# Substitutions in an antibody Fv modelled against a cupin domain

The binder covered a patch of a cupin domain-containing protein from Alphaproteobacteria, where strands bearing charged and hydrophobic side chains met loops containing glycine and proline.

Target sequence: MPSIRTLRLLSIALDVPISYFFETSDPADVQRYIVRKNSRRLLRLTASGVVKEALTPEGKGQLELYELTLNPGASSGTDFLQHTGEKAGYILSGRLRLWLDNQAHLLEAGDSFRFPSIVPHMFDNPTQQPSRVIWVTTLRQTDSPAG

Starting Fv: VH: DVQLQESGPSLVKPSQTLSLTCSVTGDSITSDESSWIRKFPGNRLEYMGYVSSSGIADYNPSLKSRISITRDTSKNQYYLDLNSVTTEDTATYYCANNQLTYWGQGTLVTVSA VL: DIVLTQSPATLSVTPGNSVSLSCRASQSIRFLVHWYQQKSHESPRLLIKAAKTLNSGIPSRFSGSGSGTDFTLSINSVETEDFGMYFCQQDKMLPATFGGGTKLEIK

Backbone model:
Amino acid sequence: MPSIRTLRLLSIALDVPISYFFETSDPADVQRYIVRKNSRRLLRLTASGVVKEALTPEGKGQLELYELTLNPGASSGTDFLQHTGEKAGYILSGRLRLWLDNQAHLLEAGDSFRFPSIVPHMFDNPTQQPSRVIWVTTLRQTDSPAG
Amino acid sequence: DVQLQESGPSLVKPSQTLSLTCSVTGDSITSDESSWIRKFPGNRLEYMGYVSSSGIADYNPSLKSRISITRDTSKNQYYLDLNSVTTEDTATYYCANNQLTYWGQGTLVTVSA
Amino acid sequence: DIVLTQSPATLSVTPGNSVSLSCRASQSIRFLVHWYQQKSHESPRLLIKAAKTLNSGIPSRFSGSGSGTDFTLSINSVETEDFGMYFCQQDKMLPATFGGGTKLEIK
């Protein structure tokens, strides 16, 4: 059995996730496509009050889904965000204030959105109730492995 | 541009319901949400609440048991009902858009026996 | 609720002079403060949004500064039409709250 260091070098060289070398495990095959609620990866737990959970498997894909939970007063940060790709979302419960190109939109449960990620954007929860949001982002491969 | 105009009675007796109408005109960037604000004697401003474009309302907790904000999209009108008023509800009442950039002219409501 | 404290309560100024009005928040509201002018028998008029951004149609003698808890509205070379009440408003948390106002009056 090669070392974990060796598997990481192979993962980089072959452009596959390290989990590829463990696909002979029965649970690993299911985990390539499915994320169970109790197995979500927690990506952010910050002083900003935003909890971000991954809803799609780790690895290379063109789409990433997240569930964001915003406590009252929580925000994306102090600066506007800009990225390549697109973002979309859906409000599960509570409210989300979404700034797009310096215009604020207070969204409510059942509302949805989509915008090019190069549009300057921020979000927060100005209400006294938690907000839960499905947040979708597209990913683009770069031609350079150095990021 | 968006224009807002409050209308309703200027005098209301204690224990009655204060009912005001906000009429919205103009063909500008949408004012599909409306807020109500009041200014007391002594220049204190209080945000009362709003109603969203889908008809969902959110109220200042200090008023939650007495206030109702509704809308009629076919008339471009928003309504404020404030129940069980006292003399402490004497104020100038304003409607405004959600961002509070466009305000009506305000209407003074006096609560007096 | 987030409390906004404005000072001074009254500010007397000779036209042509410059003034600064203070607004303090009871907790950080980042940049989410707005400034309004209200003259006698008129509705509030938005001057400055998001601490620093001049609203469309507002003269450039008005400016805003600050972040976090301490904010300032400045008026360079006060003109006679500038006399009246000035309010700050926080936009971080609903319900929105307003400061108690500063009356700007002729000296």

All structures and outcomes were computed, and none was confirmed by experiment. Numbering is sequential along each chain. Binder residues are marked VH or VL, and unmarked residues belong to the target.

In the starting model, VH Tyr50 hydrogen-bonded to Arg95, and VH Ser52 and Ser54 to Glu108. VL Arg30 and Asp91 formed salt bridges with Asp124 and Arg97, respectively. VL Phe31 lay against Met122, VL Leu32 against Trp99, and VL Met93 against the loop residues Pro72, Gly73 and Pro126. VL Leu94 made backbone hydrogen bonds to Pro126 and Gln128. Each variant was built on, and compared with, the best design so far, termed the incumbent.

## 1. CDR-H2, CDR-H3 and CDR-L3

Against the target, VH S52T/Q99E with VL M93F was predicted to perform far worse than the incumbent. No reliable pose emerged. The substitutions branched a hydrogen-bonding partner of Glu108, introduced charge near Ala104 and stiffened the side chain facing the loops, but their effects were inseparable.

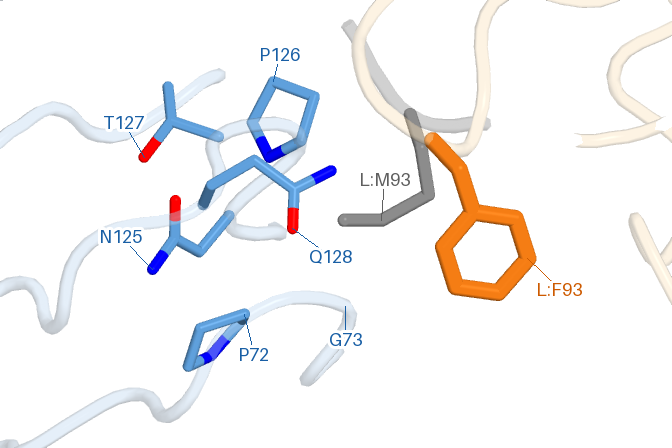
VL M93F, overlaid on the earlier pose near Pro72, Gly73 and Pro126, with the old side chain gray, the new orange and target residues blue. Dashes in these pictures mark polar contacts in a single prediction; the discussion ignores those that don't recur across predictions.

## 2. CDR-H3 and CDR-L3

Calculations indicated that VH T101E with VL M93F strongly disfavored complex formation. Again the binder could not be placed confidently. VH Thr101 had made no persistent contact, so suspicion fell on the recurring phenylalanine, although the added charge could have acted indirectly.

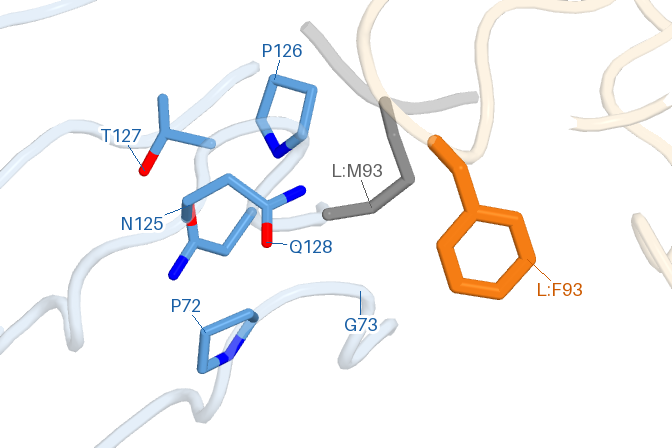
VL M93F beside Pro72, Gly73 and Pro126.

## 3. CDR-H2, CDR-L1 and CDR-L3

VH Y50N with VL F31T/K92F was a likely setback. The shorter VH Asn50 and VL Thr31 no longer engaged Arg95 and Met122. A new backbone hydrogen bond from VL Phe92 to Arg97 and packing of VL Leu94 on Pro126 apparently could not compensate for the two lost aromatic contacts.

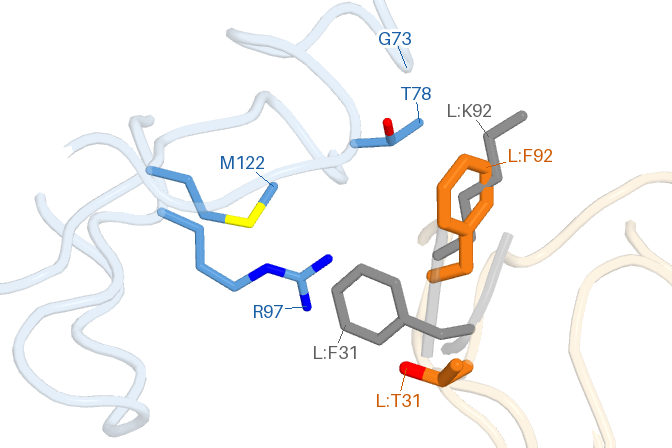
VL K92F and F31T with Gly73, Arg97 and Met122.

## 4. CDR-H2, CDR-H3 and CDR-L1

The variant carrying VH S52K/Q99E and VL R30F was predicted to bind far less tightly than the incumbent. Its pose was unresolved. Lysine might have paired with Glu108 but was much longer than the serine it replaced, while phenylalanine could not reproduce the salt bridge to Asp124.

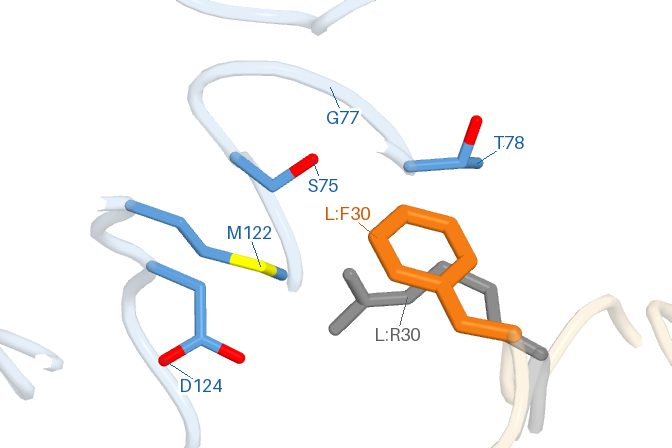
VL R30F near Thr78, Met122 and Asp124.

## 5. CDR-H2 and CDR-L3

VH I56E with VL M93F was expected to bind much more weakly than the incumbent. No dependable complex was obtained. VH Ile56 had grazed Glu108, so an acid there risked repulsion, but the accompanying phenylalanine confounded that reading.

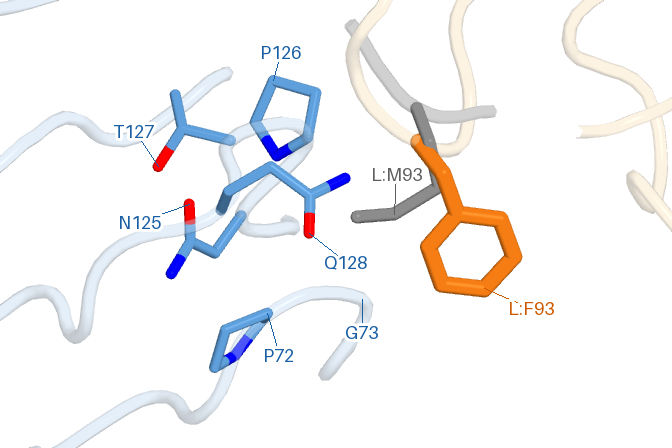
VL M93F facing Pro72, Pro126 and Gln128.

## 6. CDR-H2 and CDR-L3

VH I56E with VL D91S performed on a par with the incumbent in the calculations. VL Ser91 gave up the salt bridge to Arg97 but kept the backbone hydrogen bond. VH Glu56 only brushed Arg95 and Glu108, while a new salt bridge between VH Asp58 and Arg95 perhaps offset the loss.

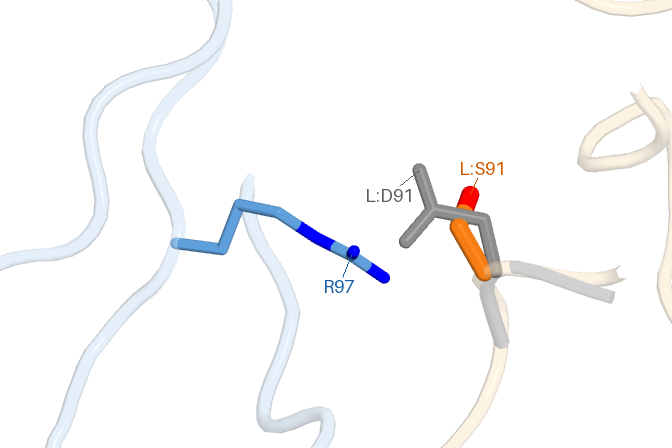
VL D91S beside Arg97.

## 7. CDR-H2 and CDR-L3

Modelling indicated that VH S52T with VL M93F heavily disfavored the complex. The pose was again uncertain, although both substitutions preserved the general chemistry of their contacts. The charge introduced at VH position 99 in variant 1 was therefore not required for such a decline.

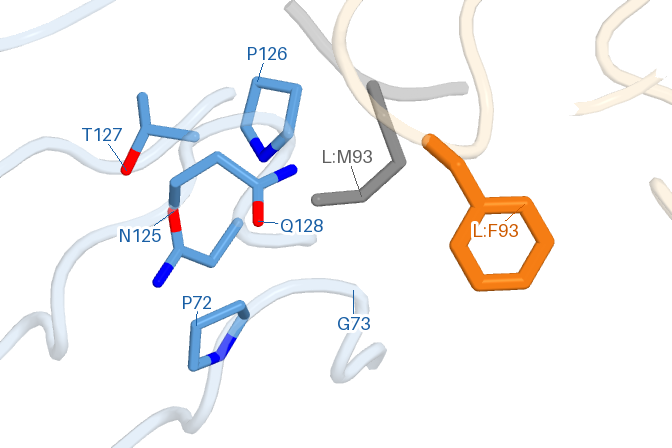
VL M93F near Gly73, Pro126 and Thr127.

## 8. CDR-H1, CDR-H2 and CDR-L3

VH E33Y/I56E with VL M93F was probably neutral overall. VH Tyr33 packed against Leu106, which the glutamate had scarcely reached, and VH Asp32 and Tyr50 also engaged that strand. VH Glu56 formed a salt bridge with Arg95 but lay close to the like-charged Glu108. VL Phe93 extended its packing to Gln128, which lost its hydrogen bond with VL Leu94.

Only VH E33Y distinguished this design from variant 5, so the tyrosine accounted for the recovery, plausibly by giving Leu106 a hydrophobic partner. The incumbent nevertheless remained.

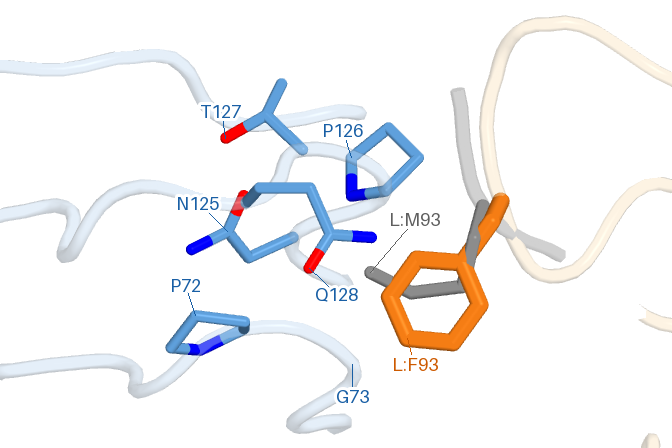
VL M93F with Pro72, Gly73, Pro126 and Gln128.

## 9. CDR-H1 and CDR-H2

The VH S31R/S52T variant was predicted to bind less tightly than the incumbent. VH Thr52 retained the hydrogen bond to Glu108, and VH Arg31, like the serine, found no lasting partner. VL Arg30 and Leu94 even gained packing on Thr78 and Pro126, respectively, so the contacts left the decline unexplained.

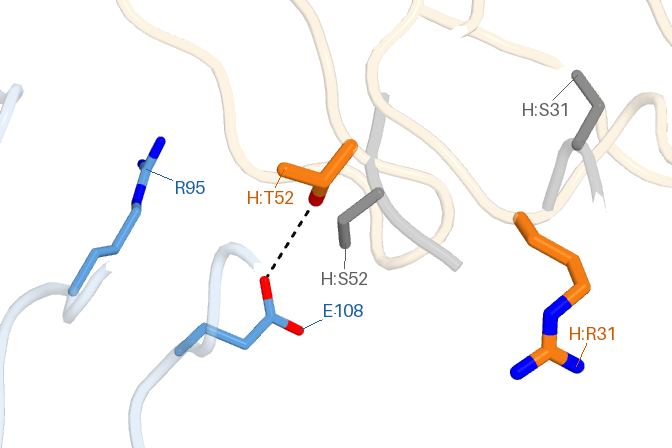
VH S52T and S31R with Arg95 and Glu108.

## 10. CDR-H3 and CDR-L3

VH Q99E with VL M93F was expected to bind far more weakly than the incumbent. It yielded no credible pose. Relative to variant 1, restoring the serine beside Glu108 was thus insufficient to rescue the complex.

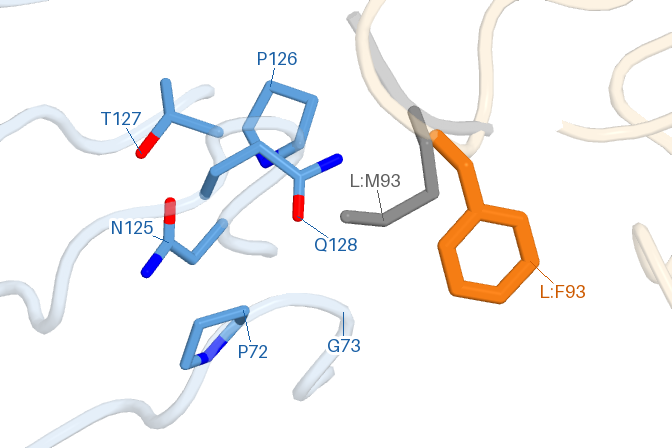
VL M93F, overlaid on the earlier pose near Pro72, Gly73 and Pro126.

## 11. CDR-H2 and CDR-L1

VH S54A with VL R30I was computed to perform far worse than the incumbent. The binder's position could not be established. The substitutions removed a hydroxyl bonded to Glu108 and a positive charge paired with Asp124, suggesting that at least one of these carboxylates needed its polar partner.

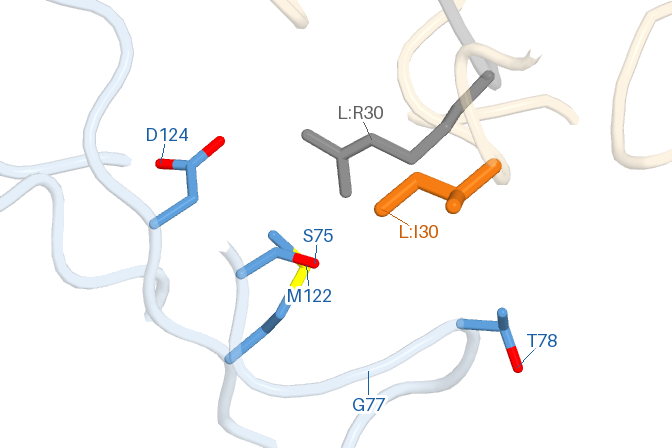
VL R30I near Thr78, Met122 and Asp124.

## 12. CDR-H2 and CDR-L1

Calculations indicated that VH S52A with VL L32A strongly disfavored association. No trustworthy pose remained. Alanine could neither hydrogen-bond to Glu108 through its side chain nor cover Trp99 as leucine had, and either deficit might have been responsible.

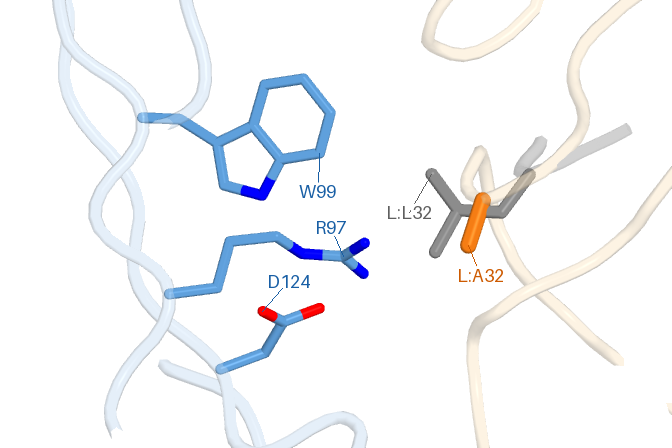
VL L32A beside Arg97, Trp99 and Asp124.

## 13. CDR-H2 and CDR-L3

VH S52T with VL P95L was likely a large improvement, and became the incumbent. VH Thr52 only skimmed Arg95 and Glu108, and neither residue at VL position 95 contacted the target consistently. Elsewhere, VL Arg30, Phe31 and Lys92 gained packing on Thr78, Phe80 and Gly73, respectively, while VL Leu94 lost its bond to Gln128.

Since VH S52T had also appeared in poorer variants, removal of the proline may have helped by letting CDR-L3 settle differently, although it was never tested alone.

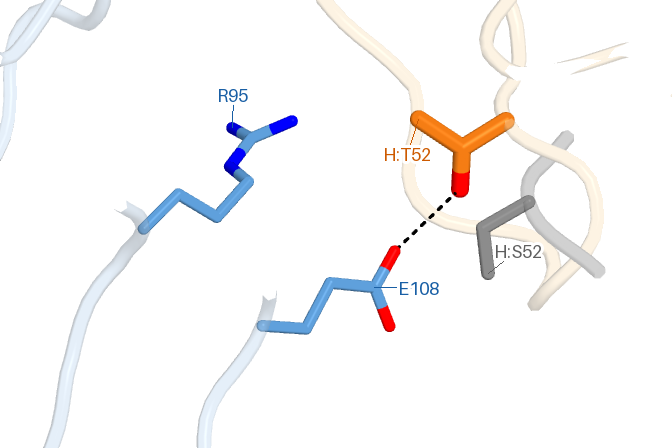
VH S52T beside Arg95 and Glu108.

## 14. CDR-H1 and CDR-H3

The VH D32N/Q99L variant was predicted to bind less tightly than the new incumbent. VH Leu99 packed against Ala104 and VH Ser53 gained a hydrogen bond to Glu108, but VH Asn32 lost a marginal contact with Leu106. The packing of VL Arg30 on Thr78 and VL Lys92 on Gly73 also disappeared, perhaps outweighing the gains.

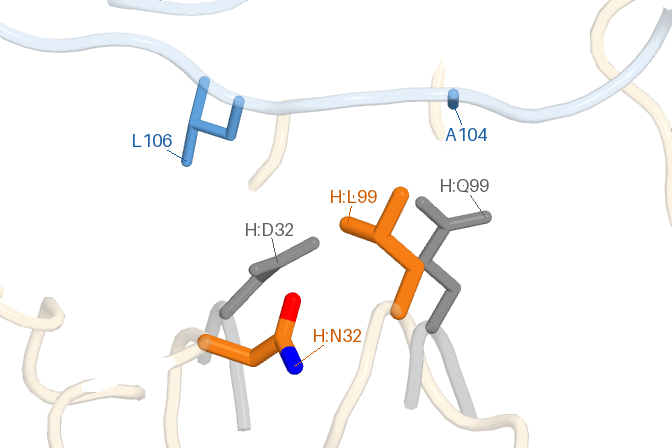
VH Q99L and D32N with Ala104 and Leu106.

## 15. CDR-H2 and CDR-L3

VH I56S with VL K92W was expected to bind much more weakly than the incumbent. No convincing pose was found. A bulky indole may have fitted poorly where lysine had rested on Gly73, though shortening the side chain near Arg95 and Glu108 could also have contributed.

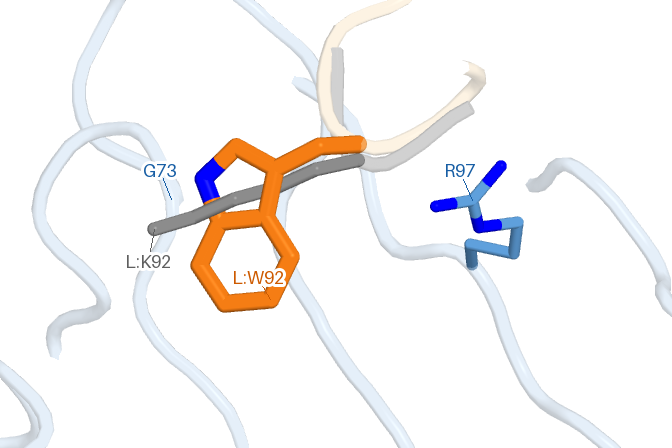
VL K92W beside Gly73 and Arg97.

## 16. CDR-L3

VL D91S/M93F was predicted to outperform the incumbent, and replaced it. VL Ser91 again kept only the backbone hydrogen bond to Arg97. VL Phe93 added Pro72 and Gln128 to the methionine's contacts with Gly73, Pro126 and Thr127, while CDR-L1 lost its packing on Thr78 and Phe80.

A flat ring suits the exposed faces of proline and glycine. Its earlier results suggested, however, that any benefit depended on its surroundings, here including VL Ser91 and Leu95.

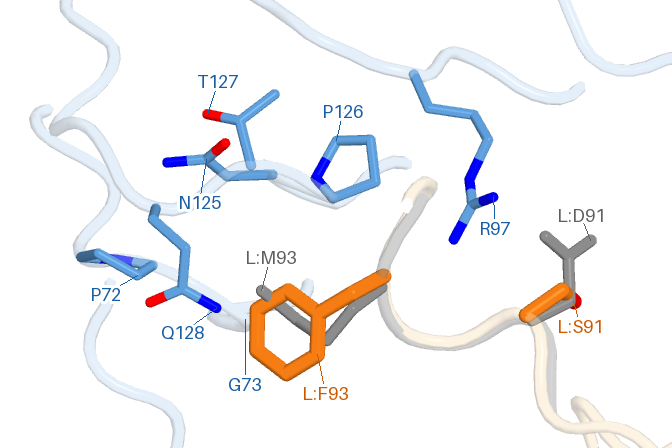
VL M93F and D91S with Pro72, Gly73, Arg97 and Pro126.

## 17. CDR-H1 and CDR-H2

Calculations indicated that VH E33Y/S53A/I56E favored complex formation, and all three substitutions were retained. VH Tyr33 packed against Leu106, where the glutamate had made no stable contact. VH Ala53 lightly touched Glu108, and VH Glu56 exchanged the isoleucine's packing on Glu108 for glancing contacts with it and Arg95. VH Thr52 and the backbone of VH Ser54 gained hydrogen bonds to Glu108, while VL Lys92 lost its packing on Gly73. Variant 8 made the tyrosine a plausible contributor, but its share here was not isolated.

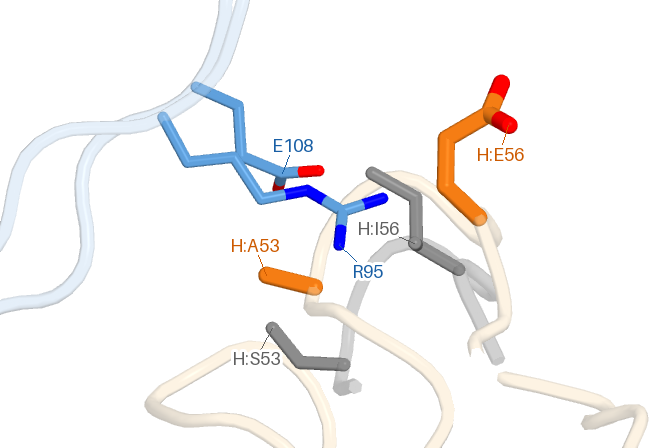
VH I56E and S53A with Arg95 and Glu108.

## The final design and the preferences of the target

The best design carried VH E33Y/S52T/S53A/I56E and VL D91S/M93F/P95L. It had a confidently modelled interface and was predicted to bind far better than the starting Fv.

Final Fv: VH: DVQLQESGPSLVKPSQTLSLTCSVTGDSITSDYSSWIRKFPGNRLEYMGYVTASGEADYNPSLKSRISITRDTSKNQYYLDLNSVTTEDTATYYCANNQLTYWGQGTLVTVSA VL: DIVLTQSPATLSVTPGNSVSLSCRASQSIRFLVHWYQQKSHESPRLLIKAAKTLNSGIPSRFSGSGSGTDFTLSINSVETEDFGMYFCQQSKFLLATFGGGTKLEIK

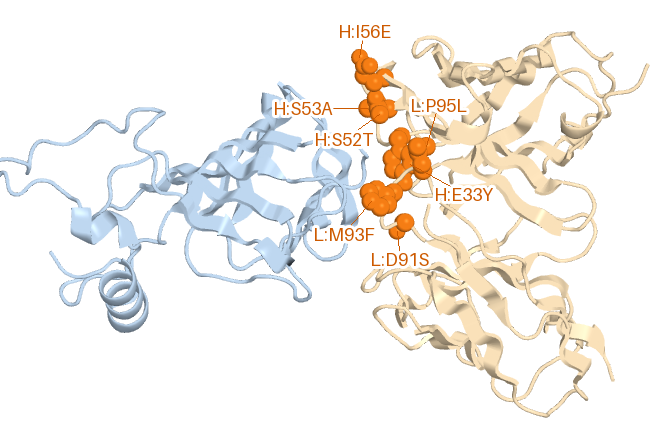
The final complex, with the target pale blue, the binder pale orange and side chains differing from the start as orange spheres.

The predictions favored aromatic or hydrophobic cover for the target's nonpolar residues: VH Tyr33 on Leu106, VL Phe31 and Leu32 around Met122 and Trp99, and VL Leu94 on Leu106 and Pro126. VL Phe93 suited the loops only in some backgrounds, and the largest gain accompanied replacement of the nearby VL Pro95.

Charged target residues were best served by small hydroxyl side chains at VH positions 52 and 54 for Glu108, VH Tyr50 for Arg95, and VL Arg30 for Asp124. For Arg97, backbone hydrogen bonds from VL positions 91 and 92 appeared sufficient without a salt bridge.

The predictions argued against removing those hydroxyls or VL Arg30, shrinking VH Tyr50, VL Phe31 or VL Leu32, and placing large aromatics at VL position 92 or glutamate in CDR-H3. Each of these cautions rested on combined substitutions and remained an inference.